Reshaping a nanobody against a bacterial cupin

A glutamate in a loop of the target, a cupin from Bacillaceae, stood out because three residues of the starting nanobody met it at once. A structure prediction model supplied every structure and binding outcome described here; none was measured.

Target sequence: MEKRSIKEAMEFNEDRFSKVDVFKTKNGTLFMLNFLPNQQMPAHNHPGYELYLHVTKGSGTFTIDGNDAEVEKNDVVHVAGDEQLSFRNTGENPVSIYVTMSRVKE

Starting nanobody: QVQLVESGGGLVQAGGSLRLSCVVSGSTISNKWAGWYRQAPGKQRELVAAITSKGRTNYVDSVKGRFTISKDNAKKTVYLQMNSLKPEDTADYFCNLMLRTGGAEFVWGQGTQVTVSS

This is the structural model for those sequences.
């Protein structure tokens, strides 16, 4: 049994958003994304995986295949692996997003 | 207690310049992230410029090439030099300081008004 706290993964980088792993296995990765104001994660997808993005701090806007979804603390967004995902912290406060990224197998 | 006091705002014609000052008391600024923000009437407060603990600067596109953020560690002051001002730069301007990088704990000033007339 291993226990880790996502609170300890709230580590902000002054130059760009940060990605801090919480758990990493062959079946997937659990990690935190942390954004100071105006930091962004460029559009990309995750072939072979699916994602649940949990907003644990702050608020902002995901863009998923060109469609905006405004989110705030405690919102959860599901993203399929073939969808293009991006995020920008357009607010005045820090944003943290806890991500569960799981392999989708056949 | 850490306090931030902004000054240097006022009325200026389009094309003009202003320098905002944010004086920090109760803390050093040399190893801290600092930001300048603005809030136009009816709008959300937005970051316009930031300076990192190591002195690296970044800006939003709408002010790039016109605004410069800097700091004087000895005077505990964060500056925003605003050149080539436009009416759309009219806003209340606020500085903040991040006390801890890991926790992202912000302290805010009370703001200074900038009005750019055409």
């Amino acid at each position: 049994m291993e226990k880790r706290s996502i609170k300890e993964a709230m580590e902000f980088n002054e130059d760009r958003f940060s990605k801090v792993d919480v758990f990493k296995t062959k079946n997937g990765t659990l990690f935190m994304l942390n954004f100071l104001p105006n930091q962004q994660m460029p559009a990309h997808n995750h072939p072979g995986y699916e994602l649940y993005l949990h907003v644990t701090k702050g608020s902002g806007t995901f863009t998923i295949d060109g469609n905006d979804a405004e989110v705030e603390k405690n919102d959860v967004v599901h993203v399929a692996g073939d969808e293009q995902l991006s995020f920008r912290n357009t607010g005045e406060n820090p944003v943290s997003i806890y991500v569960t990224m799981s392999r989708v197998k056949e | 207690q850490v306090q931030l006091v902004e000054s240097g705002g006022g009325l200026v014609q389009a094309g003009g310049s202003l320098r905002l000052s944010c004086v920090v008391s109760g803390s050093t600024i040399s190893n801290k992230w600092a930001g300048w923000y603005r809030q136009a009437p009816g709008k959300q407060r937005e970051l316009v410029a930031a300076i990192t603990s190591k002195g690296r600067t970044n800006y939003v596109d709408s002010v790039k090439g016109r605004f410069t953020i800097s700091k004087d560690n000895a005077k505990k002051t964060v500056y925003l030099q605003m050149n080539s001002l436009k009416p759309e730069d009219t806003a209340d301007y606020f500085c903040n300081l991040m006390l801890r990088t890991g926790g992202a704990e912000f302290v805010w000033g009370q703001g200074t008004q900038v009005t750019v007339s055409s």

Numbering runs sequentially along each chain, without an antibody scheme. That glutamate was target Glu14, met by binder Trp33, Thr52 and Ser53. Nearby, the binder's CDR3 loop and framework covered target Phe12, Leu36, Pro37, Glu92 and Pro94. Each design made swaps in the baseline, the best binder so far.

The first design was p.Ser53Phe + p.Ala104Pro. Binder Ser53, in CDR2, had hydrogen-bonded to target Glu14 through both backbone and side chain, while Ala104, in CDR3, lay against target Phe12 and Pro94. Provided these swaps were present, the predicted hold loosened sharply. No reliable binding arrangement emerged. Phenylalanine may have crowded the glutamate, or proline may have strained the loop.

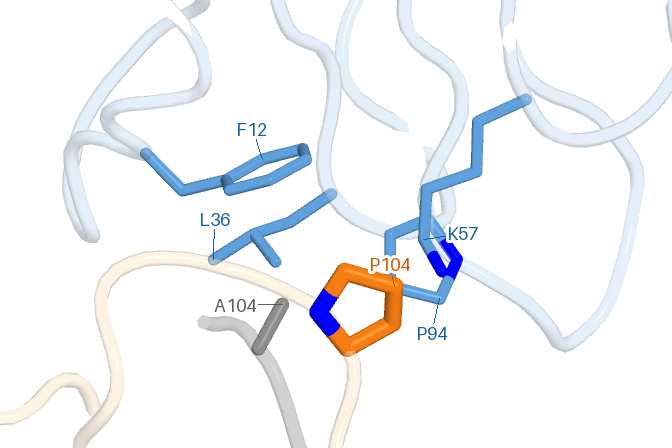
The p.Ala104Pro swap overlaid on the earlier pose near target Phe12, Leu36, Lys57 and Pro94, with the old side chain gray, the new one orange and target residues blue. Dashes in these pictures mark polar contacts in a single prediction; only those that persist from model to model count as bonds in the text.

Next came p.Gly102Pro + p.Phe106Tyr, both in CDR3. Gly102 had grazed target Met10, Glu11 and Phe12, and Phe106 had rested on target Pro37 and Pro94. The computed call was that binding went down. Pro102 still only grazed, and Tyr106 kept Pro94 alone. Binder Trp33 also left target Leu36, and Trp108 left target Glu92. The added hydroxyl may have suited this nonpolar patch poorly, though the proline could share the blame.

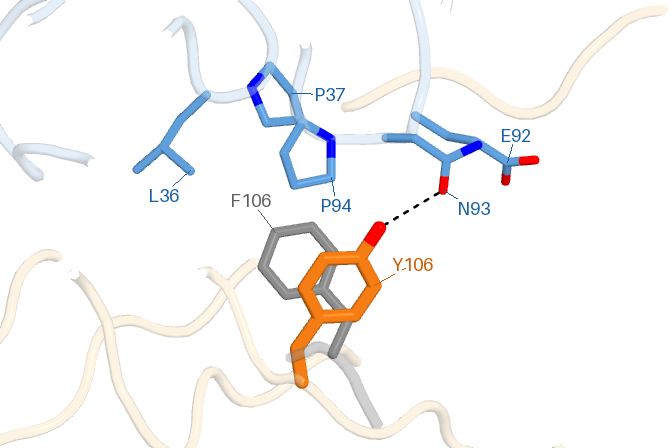
The p.Phe106Tyr swap near target Leu36, Pro37, Glu92 and Pro94.

In p.Trp33Tyr + p.Tyr59Leu, the old CDR1 tryptophan had covered target Glu14 and Leu36, and the CDR2 tyrosine had brushed target Asn38. If the binder underwent these swaps, the complex was predicted to form more readily, so this became the baseline. Tyr33 kept both partners, Leu59 made no lasting contact, and binder Leu47 gained target Asn38. Trimming either ring may have let the surfaces settle closer.

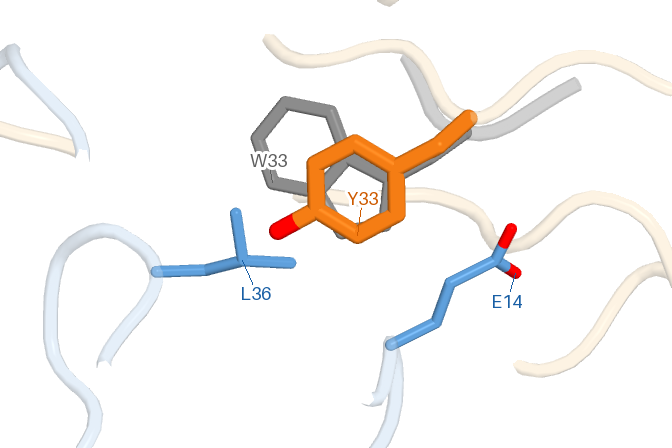
The p.Trp33Tyr swap beside target Glu14 and Leu36.

The design p.Tyr33Phe + p.Ser53Tyr changed the ring lying on target Glu14 and Leu36 and the serine bonded to Glu14. With both present, the modelled hold loosened greatly, and the binder's placement became uncertain. A large ring at 53 was again a suspect, although the loss of Tyr33's hydroxyl could not be judged separately.

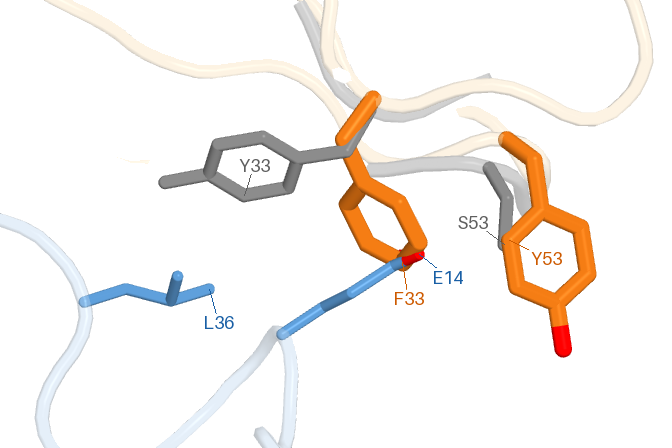
The p.Tyr33Phe + p.Ser53Tyr swaps overlaid on the earlier pose near target Glu14 and Leu36.

The same two neighbors of target Glu14 changed in p.Tyr33Leu + p.Ser53Asp + p.Arg56Leu, along with a CDR2 arginine that had formed a salt bridge to target Asp15. The prediction was that binding fell steeply. The model found no dependable pose. Adding a negative charge and removing a positive one beside an acidic loop probably hurt, as may losing the ring.

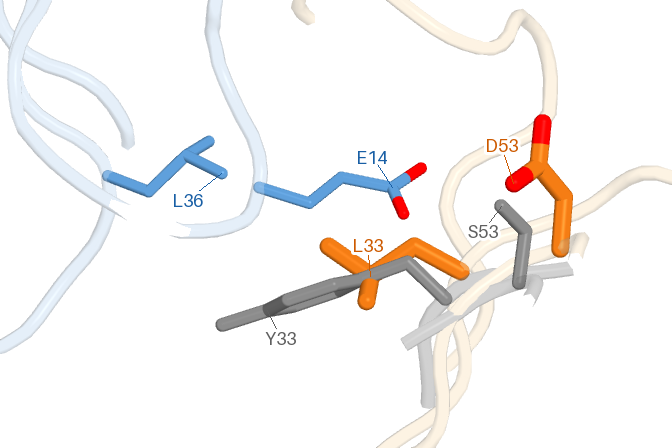
The p.Tyr33Leu + p.Ser53Asp swaps near target Glu14 and Leu36.

The pair p.Ser53Met + p.Phe106Met replaced the serine at target Glu14 and the ring on target Pro37 and Pro94. If these swaps were made, the complex was expected to form far less readily. Again no trustworthy pose appeared. Methionine offers neither a hydroxyl nor a flat face, so either site could have suffered.

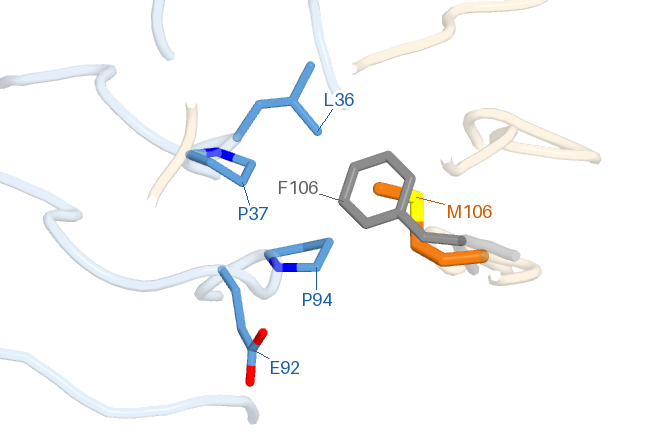
The p.Phe106Met swap near target Leu36, Pro37, Glu92 and Pro94.

In p.Arg56Ser + p.Phe106Tyr, the old residues had paired with target Asp15 and covered target Pro37 and Pro94, respectively. Provided both swaps were present, the predicted hold weakened severely. Ser56 made no stable contact, and Tyr106 once more kept only Pro94. That repeated loss of Pro37 implicated the tyrosine, and the missing salt bridge may have deepened the fall.

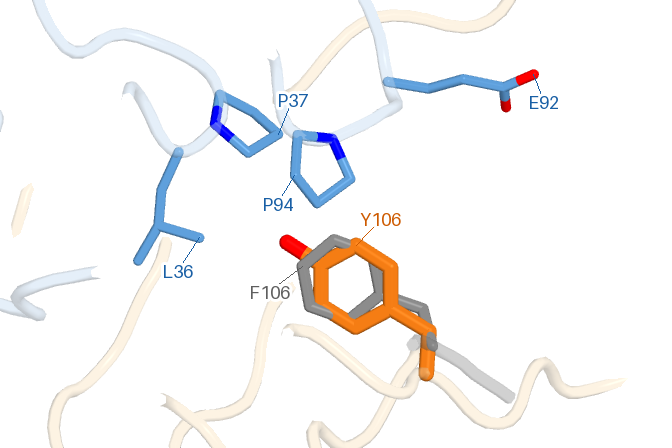
The p.Phe106Tyr swap near target Leu36, Pro37, Glu92 and Pro94.

The design p.Asn58Gly + p.Gly103Arg altered a CDR2 asparagine without a regular partner and a CDR3 glycine that had skimmed target Phe12. The computed call was that binding dropped. Gly58 stayed out of contact, and Arg103 hydrogen-bonded to the backbone of target Met10, but binder Phe106 slipped off target Pro37. Replacing the flexible glycine may have shifted CDR3, costing more than the new bond repaid.

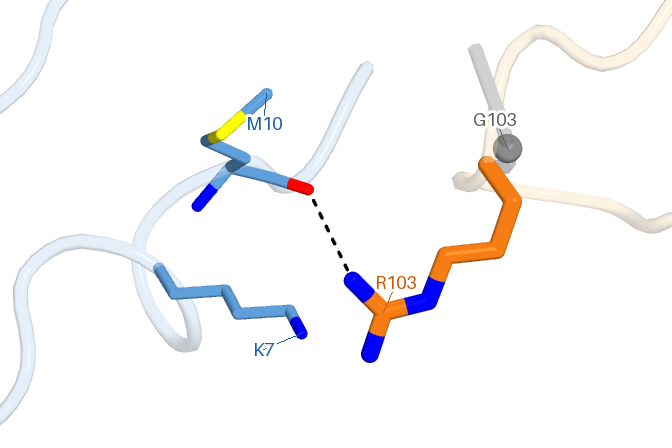
The p.Gly103Arg swap beside target Lys7 and Met10.

With p.Asn58Lys + p.Phe106Val, the unengaged asparagine changed together with the ring on target Pro37 and Pro94. If the binder took both, the modelled complex formed much less readily. Lys58 gained a salt bridge to target Asp15 and hydrogen bonds to the backbone of Glu14 and Asp15, yet Val106 had no consistent contact. Valine was probably too short, and the new polar bonds apparently could not replace the lost packing.

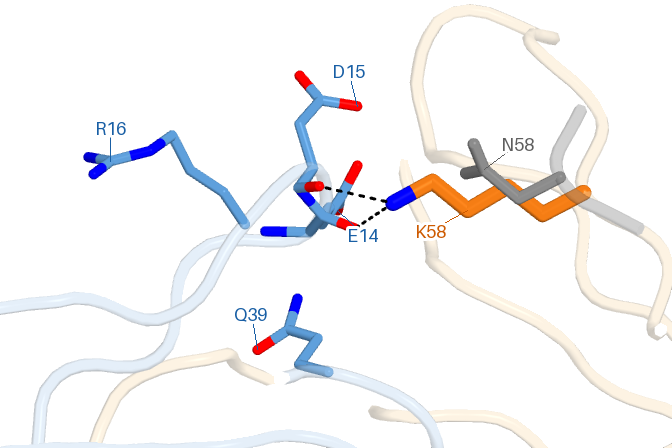
The p.Asn58Lys swap near target Glu14, Asp15, Arg16 and Gln39.

Both swaps in p.Arg100Ser + p.Gly102Lys lay in CDR3. Arg100 had lacked a settled partner, while Gly102, in this baseline, had made a backbone-to-backbone hydrogen bond with target Phe12. With the pair present, the predicted hold tightened, and the design became the baseline. Ser100 remained unengaged, but Lys102 lay against target Glu8 and formed a salt bridge with it. Binder Thr101 now bonded to target Glu11 and, through its backbone, to Phe12. The loop seemed to have reseated, helped by either swap or both.

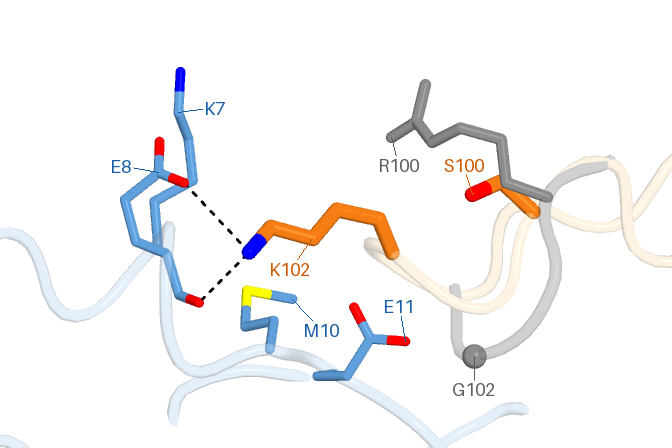
The p.Arg100Ser + p.Gly102Lys swaps near target Lys7, Glu8, Met10 and Glu11, with the old binder overlaid on the new pose.

Then came p.Thr101Arg + p.Phe106Leu. Thr101 had bonded to target Glu11 and Phe12, and Phe106 had spanned target Pro37 and Pro94. The model's call was that binding declined. Arg101 kept the backbone bond, formed a salt bridge with Glu11 and lay against target Phe12 and Glu14. However, Leu106 reached only Pro94, and binder Trp108 left target Glu92. Lost packing again seemed to outweigh added charge pairing.

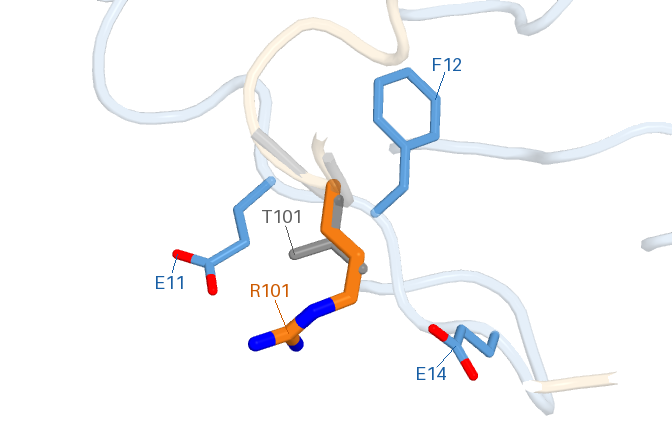
The p.Thr101Arg swap beside target Glu11, Phe12 and Glu14.

In p.Met98Arg + p.Thr101Phe, the CDR3 methionine had rested on target Leu36, and the threonine had held target Glu11 and Phe12. If these changed, the complex was predicted to form less readily. Arg98 traded Leu36 for a bond to the Phe12 backbone, and Phe101 lost contact. Binder Lys102 took over at Glu11 and Phe12, Gly103 lost its backbone bond to target Met10, and Phe106 moved from target Pro37 to Leu36. The loop had apparently slid into a poorer fit.

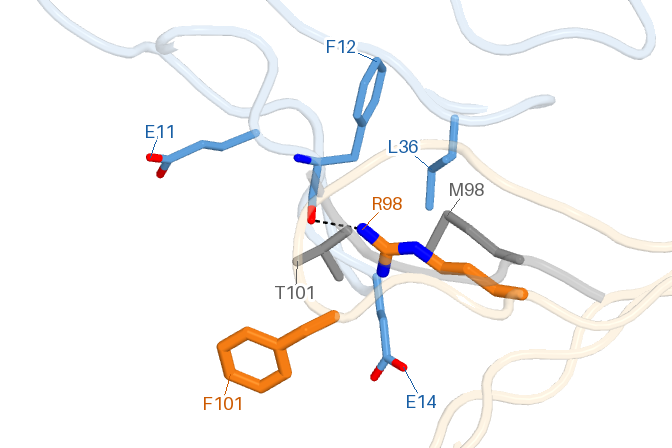
The p.Met98Arg + p.Thr101Phe swaps near target Glu11, Phe12, Glu14 and Leu36.

The design p.Ile29Phe + p.Ala34Met + p.Lys102Gln changed two CDR1 residues without lasting target contacts and the lysine paired with target Glu8. Provided all three were present, the computed hold tightened, giving a new baseline. Phe29 and Met34 stayed off the target, Gln102 hydrogen-bonded to the backbone of target Lys7 and Met10, and binder Phe106 added target Leu36. The salt bridge was thus dispensable. The amide may have anchored the loop better, or the CDR1 swaps may have helped from within.

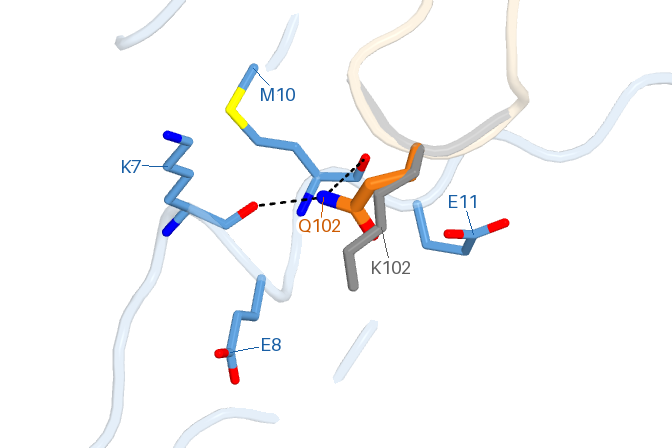
The p.Lys102Gln swap near target Lys7, Glu8, Met10 and Glu11.

In p.Thr52Asn + p.Ser53Trp + p.Ala104Tyr, the two CDR2 residues had met target Glu14, and the alanine had nestled against target Phe12 and Pro94. The predicted call was that binding plunged. The binder adopted a different pose: Asn52 grazed target Asn45 and Gln84, Trp53 lay on target Pro47, and Tyr104 sat among target Phe17, Phe31, Leu33 and their neighbors, bonding to Arg16 and His46. The big rings probably could not fit the original site.

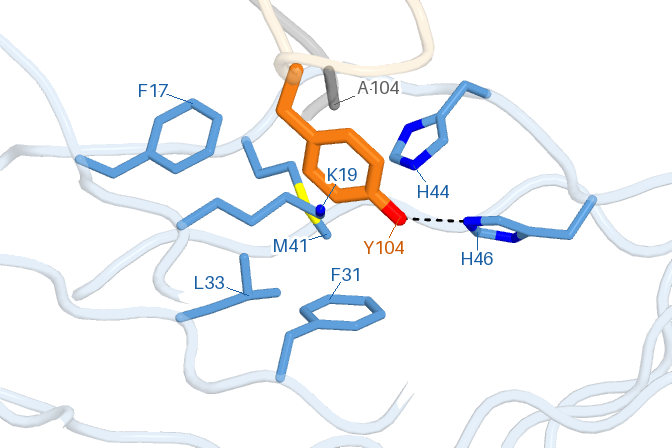
The p.Ala104Tyr swap among target Phe17, Phe31, Leu33 and His46, with the old binder overlaid on the new pose.

By the time of p.Arg56Leu + p.Asn58Arg, binder Arg56 only brushed target Asp15, and Asn58 only brushed target Asn38. If both were swapped, the complex was expected to form about as readily, and the baseline stayed. Leu56 and Arg58 made merely glancing contacts, and binder Leu47 lost target Pro37. With no firm salt bridge to give up, this edge seemed tolerant.

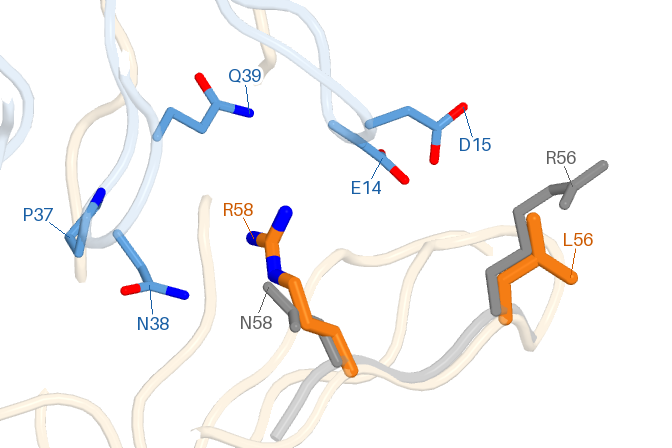
The p.Arg56Leu + p.Asn58Arg swaps near target Glu14, Asp15, Asn38 and Gln39.

The design p.Tyr33Trp + p.Ser53Ala revisited the ring on target Glu14 and Leu36 and the serine bonded to Glu14. With these present, the predicted hold was roughly unchanged, so the baseline stood. Trp33 covered the same partners and Ala53 kept the backbone bond, while binder Leu47 lost target Asn38. Small size at 53 therefore seemed to matter more than the hydroxyl.

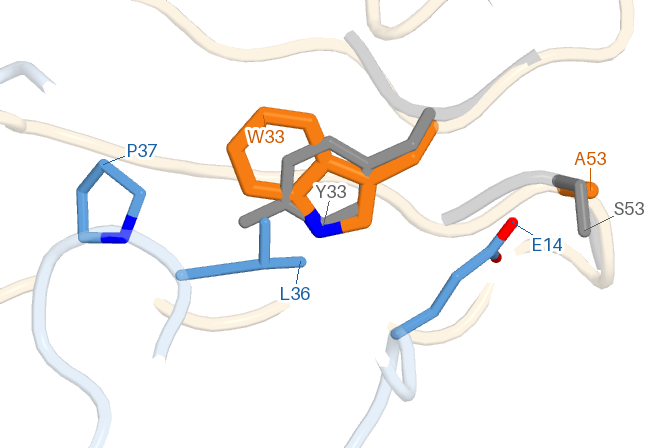
The p.Tyr33Trp + p.Ser53Ala swaps near target Glu14, Leu36 and Pro37.

The best design overall carried p.Ile29Phe + p.Trp33Tyr + p.Ala34Met + p.Tyr59Leu + p.Arg100Ser + p.Gly102Gln. It was predicted to bind far better than the start, with a confidently modelled interface.

Final nanobody: QVQLVESGGGLVQAGGSLRLSCVVSGSTFSNKYMGWYRQAPGKQRELVAAITSKGRTNLVDSVKGRFTISKDNAKKTVYLQMNSLKPEDTADYFCNLMLSTQGAEFVWGQGTQVTVSS

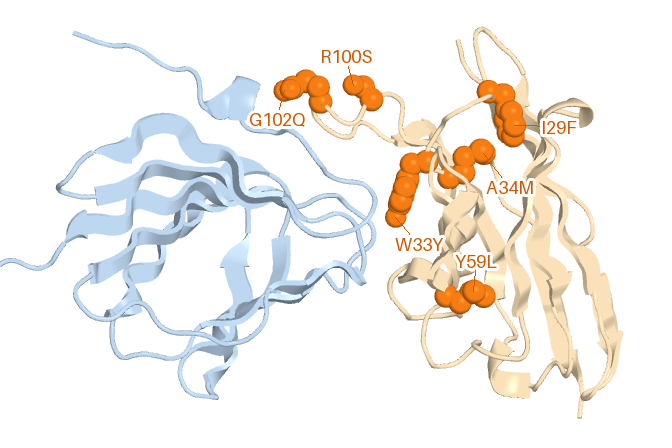
The final complex, with the target pale blue, the binder pale orange and side chains that differ from the start as orange spheres.

Against this target, the predictions favored tyrosine or tryptophan at binder 33, over target Glu14 and Leu36, and a small serine or alanine at 53, with its backbone bonded to Glu14. They favored phenylalanine at 106 across target Leu36, Pro37 and Pro94, flanked by nonpolar Met98 and compact Ala104. Along target Lys7 to Phe12, they favored hydrogen bonding from binder Thr101, Gln102 and Gly103, largely to the backbone. Framework Tyr37, Arg45, Leu47 and Trp108, never varied, completed the interface around target Pro37 and Glu92, with Arg45 supplying a salt bridge.

Since swaps always came in groups, the warnings are inferences. The predictions argued against bulk or negative charge at binder 53, proline or a large ring at 104, every replacement tried at 106, and accepting new polar bonds at the price of packing on the target's prolines.